Client: A phenylalanine sits on a strand of my target, a DUF4468 domain-containing protein from Flavobacteriaceae, at a site that also holds two tyrosines. What suits that surface?

The target sequence is: MKKIFRTFILTILLFSQVGISQENENWIKGTIFTKTDTISGFIKSNSISNEGIKFKKDLDSSMEFLTPDLIDRFDINDNIYEKVFIKSFGNYGEYKFGKLMLSGMFNLFLTSVKNYSAAQTSIKEIYILNFNDKTIKLSLNAFSKLKDKKKIAKELEGYDELKNIILKKDFDFNVFFDEIQNLNSDKKNGT

The starting minibinder is: SAEYQYQQRQKLINLVQARDFLREAAARGESSEDDREDIEKAENAIAVLLRENPELLPAFLAQ

Predicted starting complex, target first:
């Protein structure tokens, strides 16, 4: 009886320790990048947002909240997040963190933005396309007007396949994504 | 932190300038429906920033 009880308790403690470690240890190894420095440390996995991250240089260090105004990029769990400029209205815009989805000649980011059009602020996901020092906000959906599609297509001068995909009445983002991936890999891509 | 608070103050200044630019154009009779939507967006963005950073409210009201 006592021998079985000790074995059972030891098994429970090992299981509990593993569970507690995973549930309480949500600081994951990560790297932050500034213009001048690369700093290894720990990022709180549930703090990742387009606004910033919680970071510790060491697990016993003070927590810092790092925004796009403070760092250029962070890497965690094999994902790259970089600051991207997002124009909101008039001449106003902000840097937000975006997840790098495709890289190459074209960099495609997934991010979220606040929608200020309603009495209540809401959040929507958008894609940002960076190439040739241009930044294009891809806020296209089933209700996008041809006028808005034409504005995006005009920024894609020289890339007729991308323009044609954007201008289709049945715009399919997956087709657009695949063409970006094709262009990134097809180069003479020594680039 | 002091750096974070400095940057939120700069963001507020930029938002107010954007709102005032749009309001001034509307006052000259140069407003469109797009411009009215942008004024509303600017006002909502200021309200959100002040709600998230209440320490900015006294300076905002003093101007």
């Amino acid at each position: 009886m006592k021998k079985i009880f000790r074995t059972f308790i030891l098994t429970i403690l090992l299981f509990s320790q593993v569970g507690i470690s995973q549930e309480n240890e949500n600081w994951i190894k990560g790297t932050i990048f500034t213009k001048t420095d690369t700093i290894s440390g720990f990022i709180k996995s549930n703090s990742i947002s387009n606004e910033g991250i919680k970071f510790k240089k060491d697990l016993d260090s003070s927590m810092e909240f790092l925004t796009p105004d403070l760092i250029d990029r962070f890497d965690i769990n094999d994902n790259i997040y970089e600051k991207v400029f997002i124009k909101s209205f008039g001449n106003y815009g902000e840097y937000k963190f975006g997840k790098l989805m495709l890289s190459g000649m074209f960099n495609l980011f997934l991010t979220s933005v606040k929608n200020y059009s309603a009495a209540q602020t809401s959040i929507k996901e958008i894609y940002i396309l960076n190439f040739n020092d241009k930044t294009i906000k891809l806020s296209l959906n089933a209700f996008s007007k041809l006028k808005d599609k034409k504005k995006i297509a005009k920024e894609l001068e020289g890339y007729d396949e991308l323009k044609n995909i954007i201008l289709k009445k049945d715009f399919d983002f997956n087709v657009f994504f695949d063409e970006i991936q094709n262009l990134n890999s097809d180069k003479k891509n020594g680039t | 932190s002091a750096e974070y608070q400095y940057q939120q103050r700069q963001k507020l200044i930029n938002l107010v300038q954007a709102r005032d630019f749009l309001r001034e154009a509307a006052a000259r009779g140069e407003s469109s429906e797009d411009d009215r939507e942008d004024i509303e967006k600017a006002e909502n963005a200021i309200a959100v920033l002040l709600r998230e950073n209440p320490e900015l409210l006294p300076a905002f009201l003093a101007q």

Consultant: We can go mutant by mutant. Every structure and every shift in binding here comes from computation, not experiment.

Client: What about L15I/F21E, in the binder's first helix?

Consultant: The starting design cannot be placed reliably on the target, so L15 and F21 have no contacts to describe. The calculation strongly favors the mutant, which becomes the running best. I15 rests against target F89 and Y92, while E21 grazes target N91. Isoleucine may fit those rings better, but either substitution could be responsible.

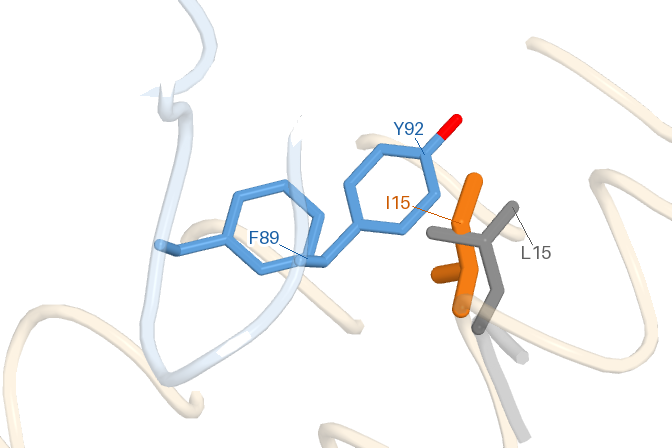
L15I beside target F89 and Y92, with the old side chain gray, the new one orange and target residues blue. In every panel, a dashed line is a polar contact in that particular model; a bond that most other predictions lack is treated as absent in the text.

Client: Building on that, E3I/A42V/N44L/E52L?

Consultant: E3 has no lasting contact. In the second helix, A42 lies against target F89, N44 hydrogen-bonds to the target backbone at Y116 and A118, and E52 forms a salt bridge with target K114. This mutant is strongly disfavored. No dependable complex emerges, perhaps because leucines cannot make those polar interactions and valine crowds the ring.

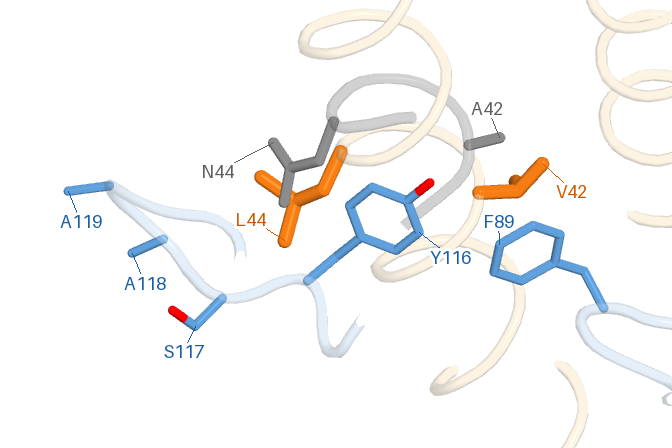
N44L and A42V with target F89 and Y116 through A119.

Client: And E3V/D38I?

Consultant: E3 is uninvolved, whereas D38, in the second helix, touches target F89 and hydrogen-bonds to the backbone of target G90. The calculation strongly disfavors the pair, and the binder again has no reliable placement. Isoleucine's inability to accept that hydrogen bond is a plausible cause.

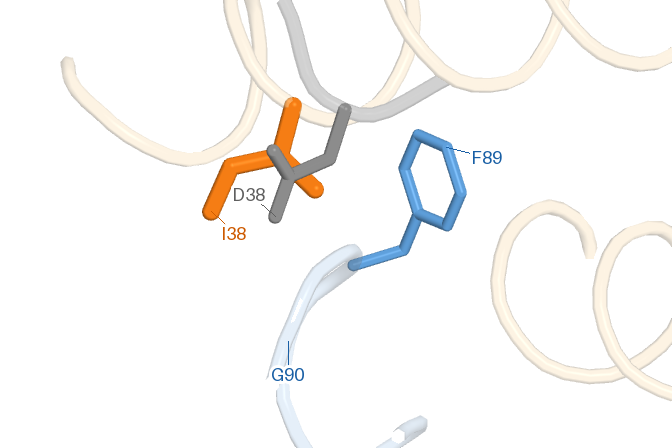
D38I with target F89 and G90.

Client: How does Q7R/A25K fare?

Consultant: Neither first-helix residue touches the target consistently. The mutant is favored, and both substitutions join the running best. R7 brushes target F65, T67 and D69, while K25 stays free. Attraction to that aspartate might help, but such light contacts explain little.

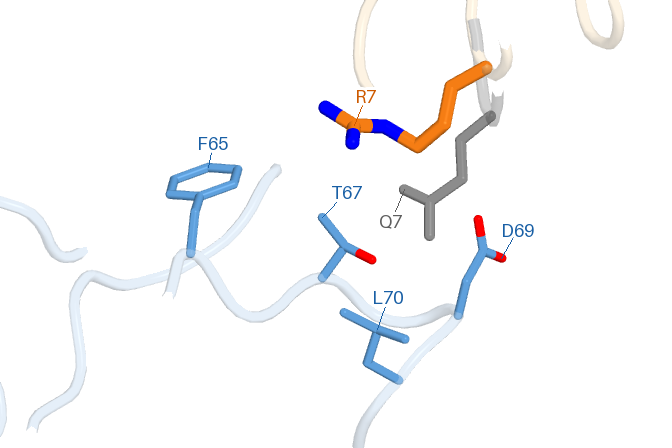
Q7R with target F65, T67, D69 and L70.

Client: What about E40R/K41Y, in the second helix?

Consultant: E40 skims target S117, and K41 lies against target F89 and Y116. The calculation disfavors this one. R40 makes no lasting contact, although Y41 keeps both rings, adds target N115 and S117, and hydrogen-bonds to the Y116 backbone. Binder A45 loses target F89, so the bulkier residue may shift the helix.

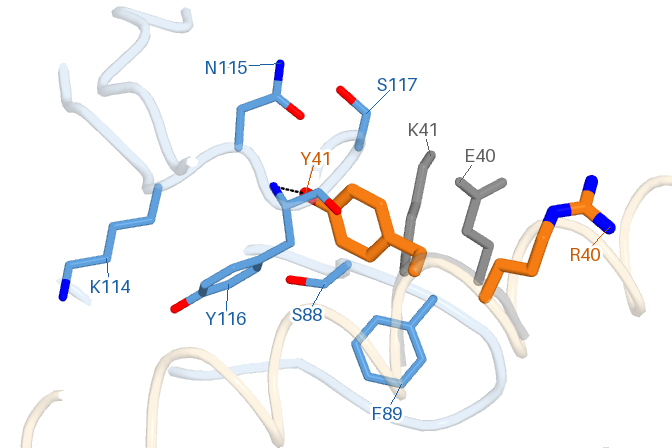
K41Y and E40R with target S88, F89 and K114 through S117.

Client: And I15R/L22V, in the first helix?

Consultant: I15 contacts target F89 and Y92, and L22 covers target G90. The mutant is heavily disfavored. R15 hydrogen-bonds to Y92 and pairs with target E94 but leaves F89, and V22 hardly reaches G90. Binder E21 and D34 also lose their bonds to target N91 and K151, respectively. The new polar contacts apparently cannot make up for these losses.

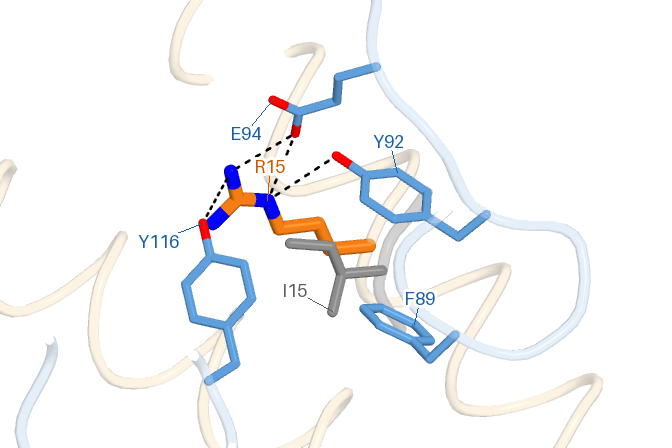
I15R with target F89, Y92, E94 and Y116.

Client: What happens with E21I/N44Y?

Consultant: In the running best, E21 hydrogen-bonds to target N91, and N44 to the target backbone at Y116 and A118. The calculation disfavors replacing them. I21 only grazes N91, while Y44 leans on the target's Y116 to A118 loop without bonding to it. Both spots seem to prefer a well-placed hydrogen bond to nonpolar contact.

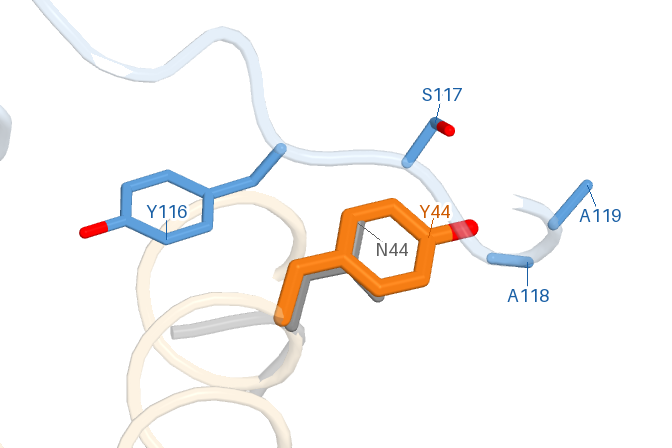
N44Y with target Y116, S117, A118 and A119.

Client: How about I15V/A45F?

Consultant: I15 meets target F89 and Y92, and A45, from the second helix, meets target F89 and Y116. This mutant is disfavored. Both positions keep their partners, and F45 adds Y92, yet binder K41 loses Y116 and binder V48 loses target T121. Phenylalanine may prop the helix away, or valine may fill its space less well.

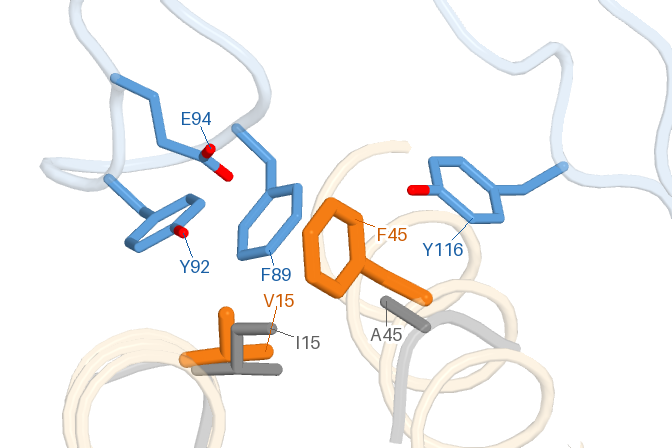
A45F and I15V with target F89, Y92, E94 and Y116.

Client: And N14S/E21Q/N44S/E52L?

Consultant: N14, in the first helix, touches target Y92. E21 bonds to target N91, N44 holds the target's loop backbone, and E52 pairs with target K114. The calculation strongly disfavors the set. S14 and Q21 preserve their interactions, but S44 scarcely reaches the loop and L52 has no partner, making those two the likelier causes.

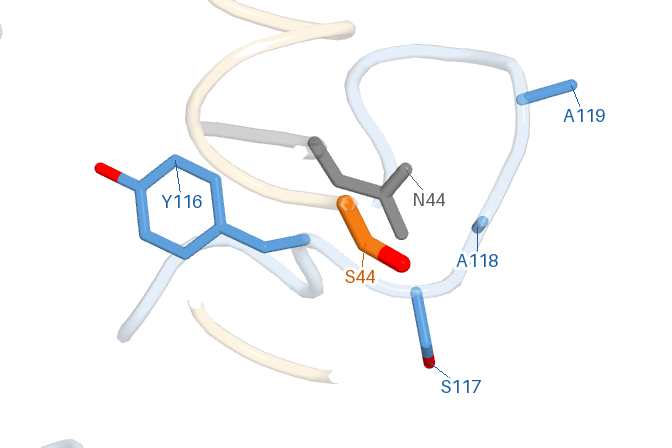
N44S with target Y116 through A119.

Client: What does Q8M/V48G do?

Consultant: Q8, in the first helix, has no regular partner, and V48, in the second, sits against target T121. The calculation is essentially indifferent, so the running best stands. M8 stays free, and G48 brushes target Y116 and T121. Binder N44 loses its bond to Y116, while binder R51 gains bonds to the target backbone at S117 and A118, which may compensate.

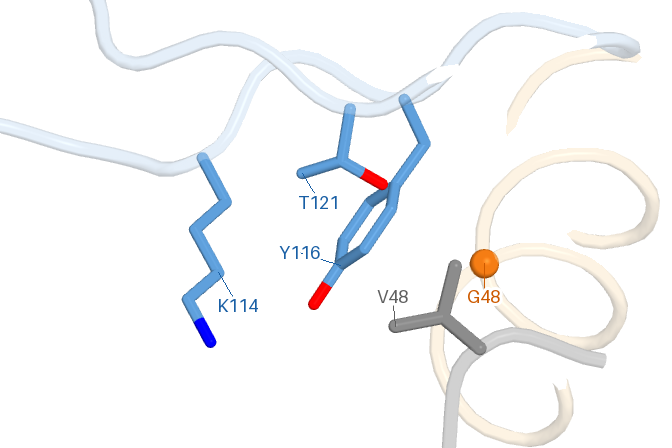
V48G with target K114, Y116 and T121.

Client: What about I15L/E40Y?

Consultant: I15 rests on target F89 and Y92, and E40 lightly touches target S117. The mutant is strongly disfavored. Yet L15 retains both rings, and Y40 contacts target S117 and A118 and hydrogen-bonds to the backbone of target A119. The contacts don't explain the result. Since the starting design also has L15, isoleucine's shape may matter, though no mutant isolates it.

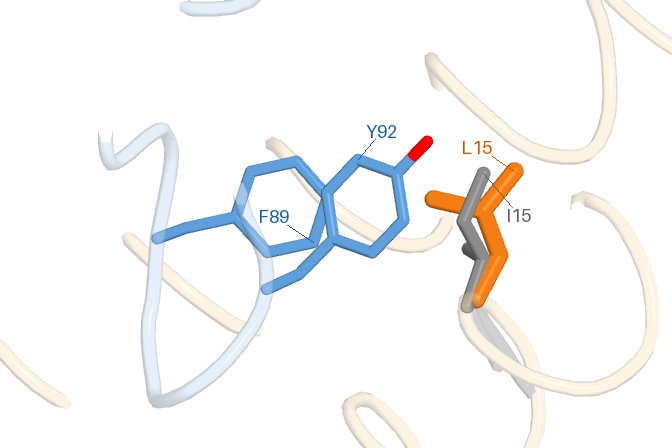
I15L with target F89 and Y92, the old binder overlaid on the new pose.

Client: And K11R/N14F/E40W/K41S?

Consultant: K11, in the first helix, touches target Y92 and forms a salt bridge with target E94, near target K96. N14 also meets Y92, E40 skims target S117, and K41 spans target F89 and Y116. The calculation disfavors the combination. R11 pairs with target E51 and E94 but leaves Y92, F14 keeps Y92, W40 is unengaged, and S41 retains only F89. Reduced coverage of the tyrosines may outweigh the added salt bridging.

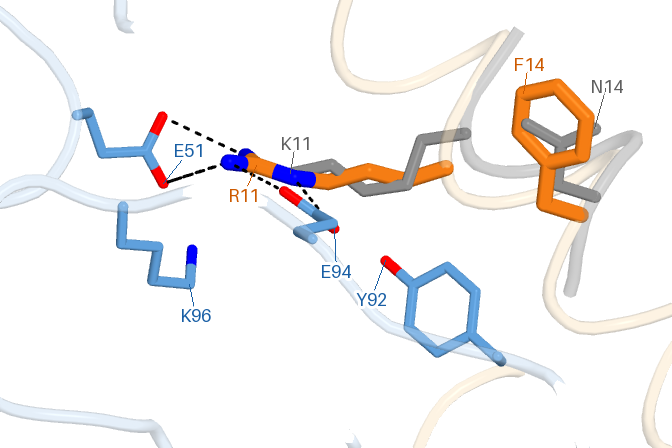
K11R and N14F with target E51, Y92, E94 and K96.

Client: How does R7F/D38L/N44I/A45L come out?

Consultant: R7 brushes target F65, T67 and D69. D38 and N44 bond to the target backbone, and A45 nestles against target F89 and Y116. This mutant is heavily disfavored, with no trustworthy placement. Probably the hydrophobic replacements forfeit the backbone bonds and crowd the rings, though their effects cannot be separated.

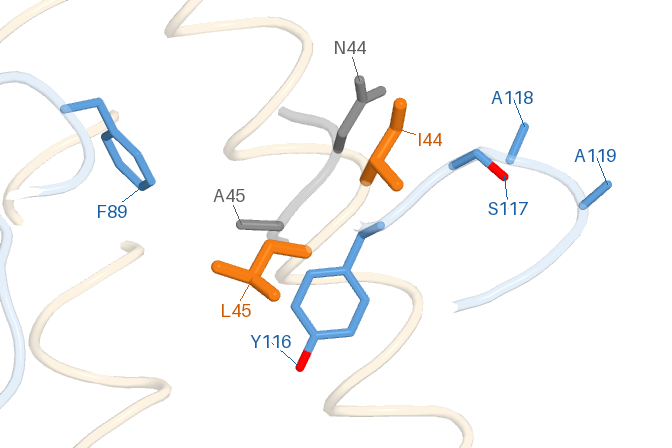
N44I and A45L with target F89 and Y116 through A119.

Client: What about R9E/N14K/S31A/A59V?

Consultant: N14 contacts target Y92, while R9 in the first helix, S31 in a loop and A59 in the third helix have no stable partners. The calculation favors this mutant, and all four substitutions enter the running best. K14 still lies against Y92, and the others remain unengaged. Lysine's longer chain may suit the ring, but the unchanged partners leave the cause open.

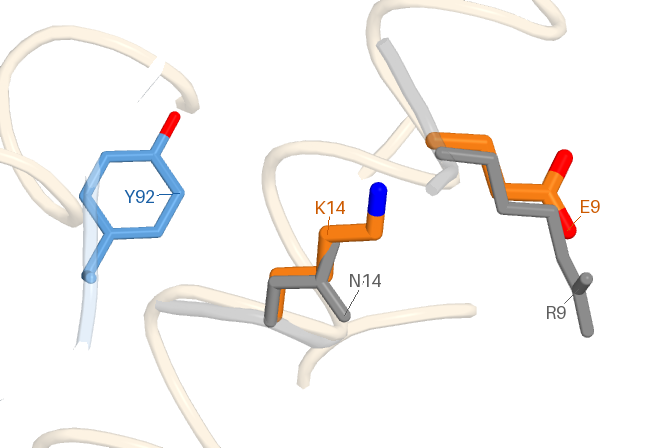
N14K and R9E with target Y92.

Client: And E37D/E52R, in the second helix?

Consultant: E37 just reaches target K147, and E52 forms its salt bridge with target K114. The pair is disfavored. The shorter D37 loses contact, and R52 puts a positive charge beside K114, probably turning attraction into repulsion.

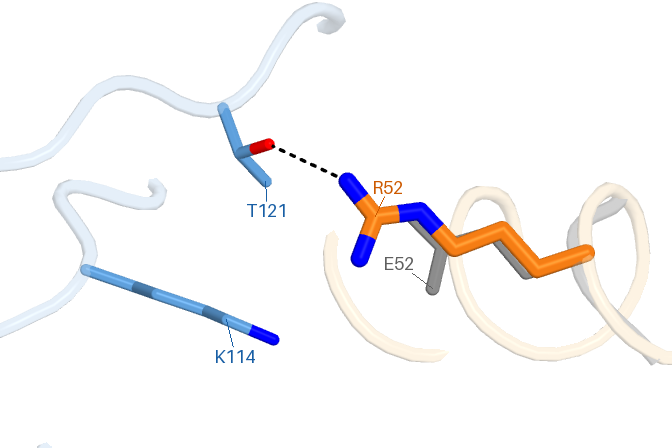
E52R with target K114 and T121, the old binder overlaid on the new pose.

Client: Which design is best overall?

Consultant: The one carrying Q7R/R9E/N14K/I15's isoleucine along with F21E/A25K/S31A/A59V, that is, L15I/F21E plus Q7R/A25K plus R9E/N14K/S31A/A59V. The calculation strongly favors it over the start, and its interface is confidently predicted.

Its sequence is: SAEYQYRQEQKLIKIVQARDELREKAARGEASEDDREDIEKAENAIAVLLRENPELLPVFLAQ

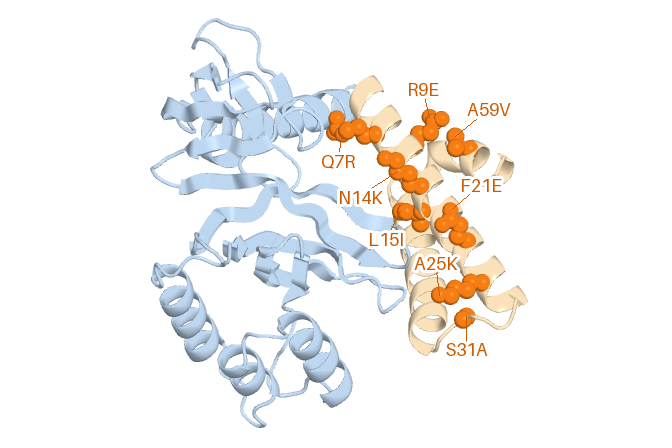
The final complex, with the target pale blue, the binder pale orange and side chains that differ from the start as orange spheres.

Client: So what does this target want from a binder?

Consultant: The predictions favor a close fit around target F89, Y92 and Y116, with binder isoleucine at 15, small alanines at 42 and 45, and long lysines at 14 and 41. Around that core they favor hydrogen bonds from binder D38 and N44 to the target backbone, and from binder E21 to target N91. Complementary charges line the edges: binder K11 with target E94, binder D34 with target K147 and K151, and binder E52 with target K114.

Because the substitutions come in groups, each preference is an inference. On that footing, avoid hydrophobic residues at binder positions 38 and 44, a shortened side chain at 44, extra bulk at 42 or 45, leucine, valine or arginine at 15, and loss of the negative charge at 52.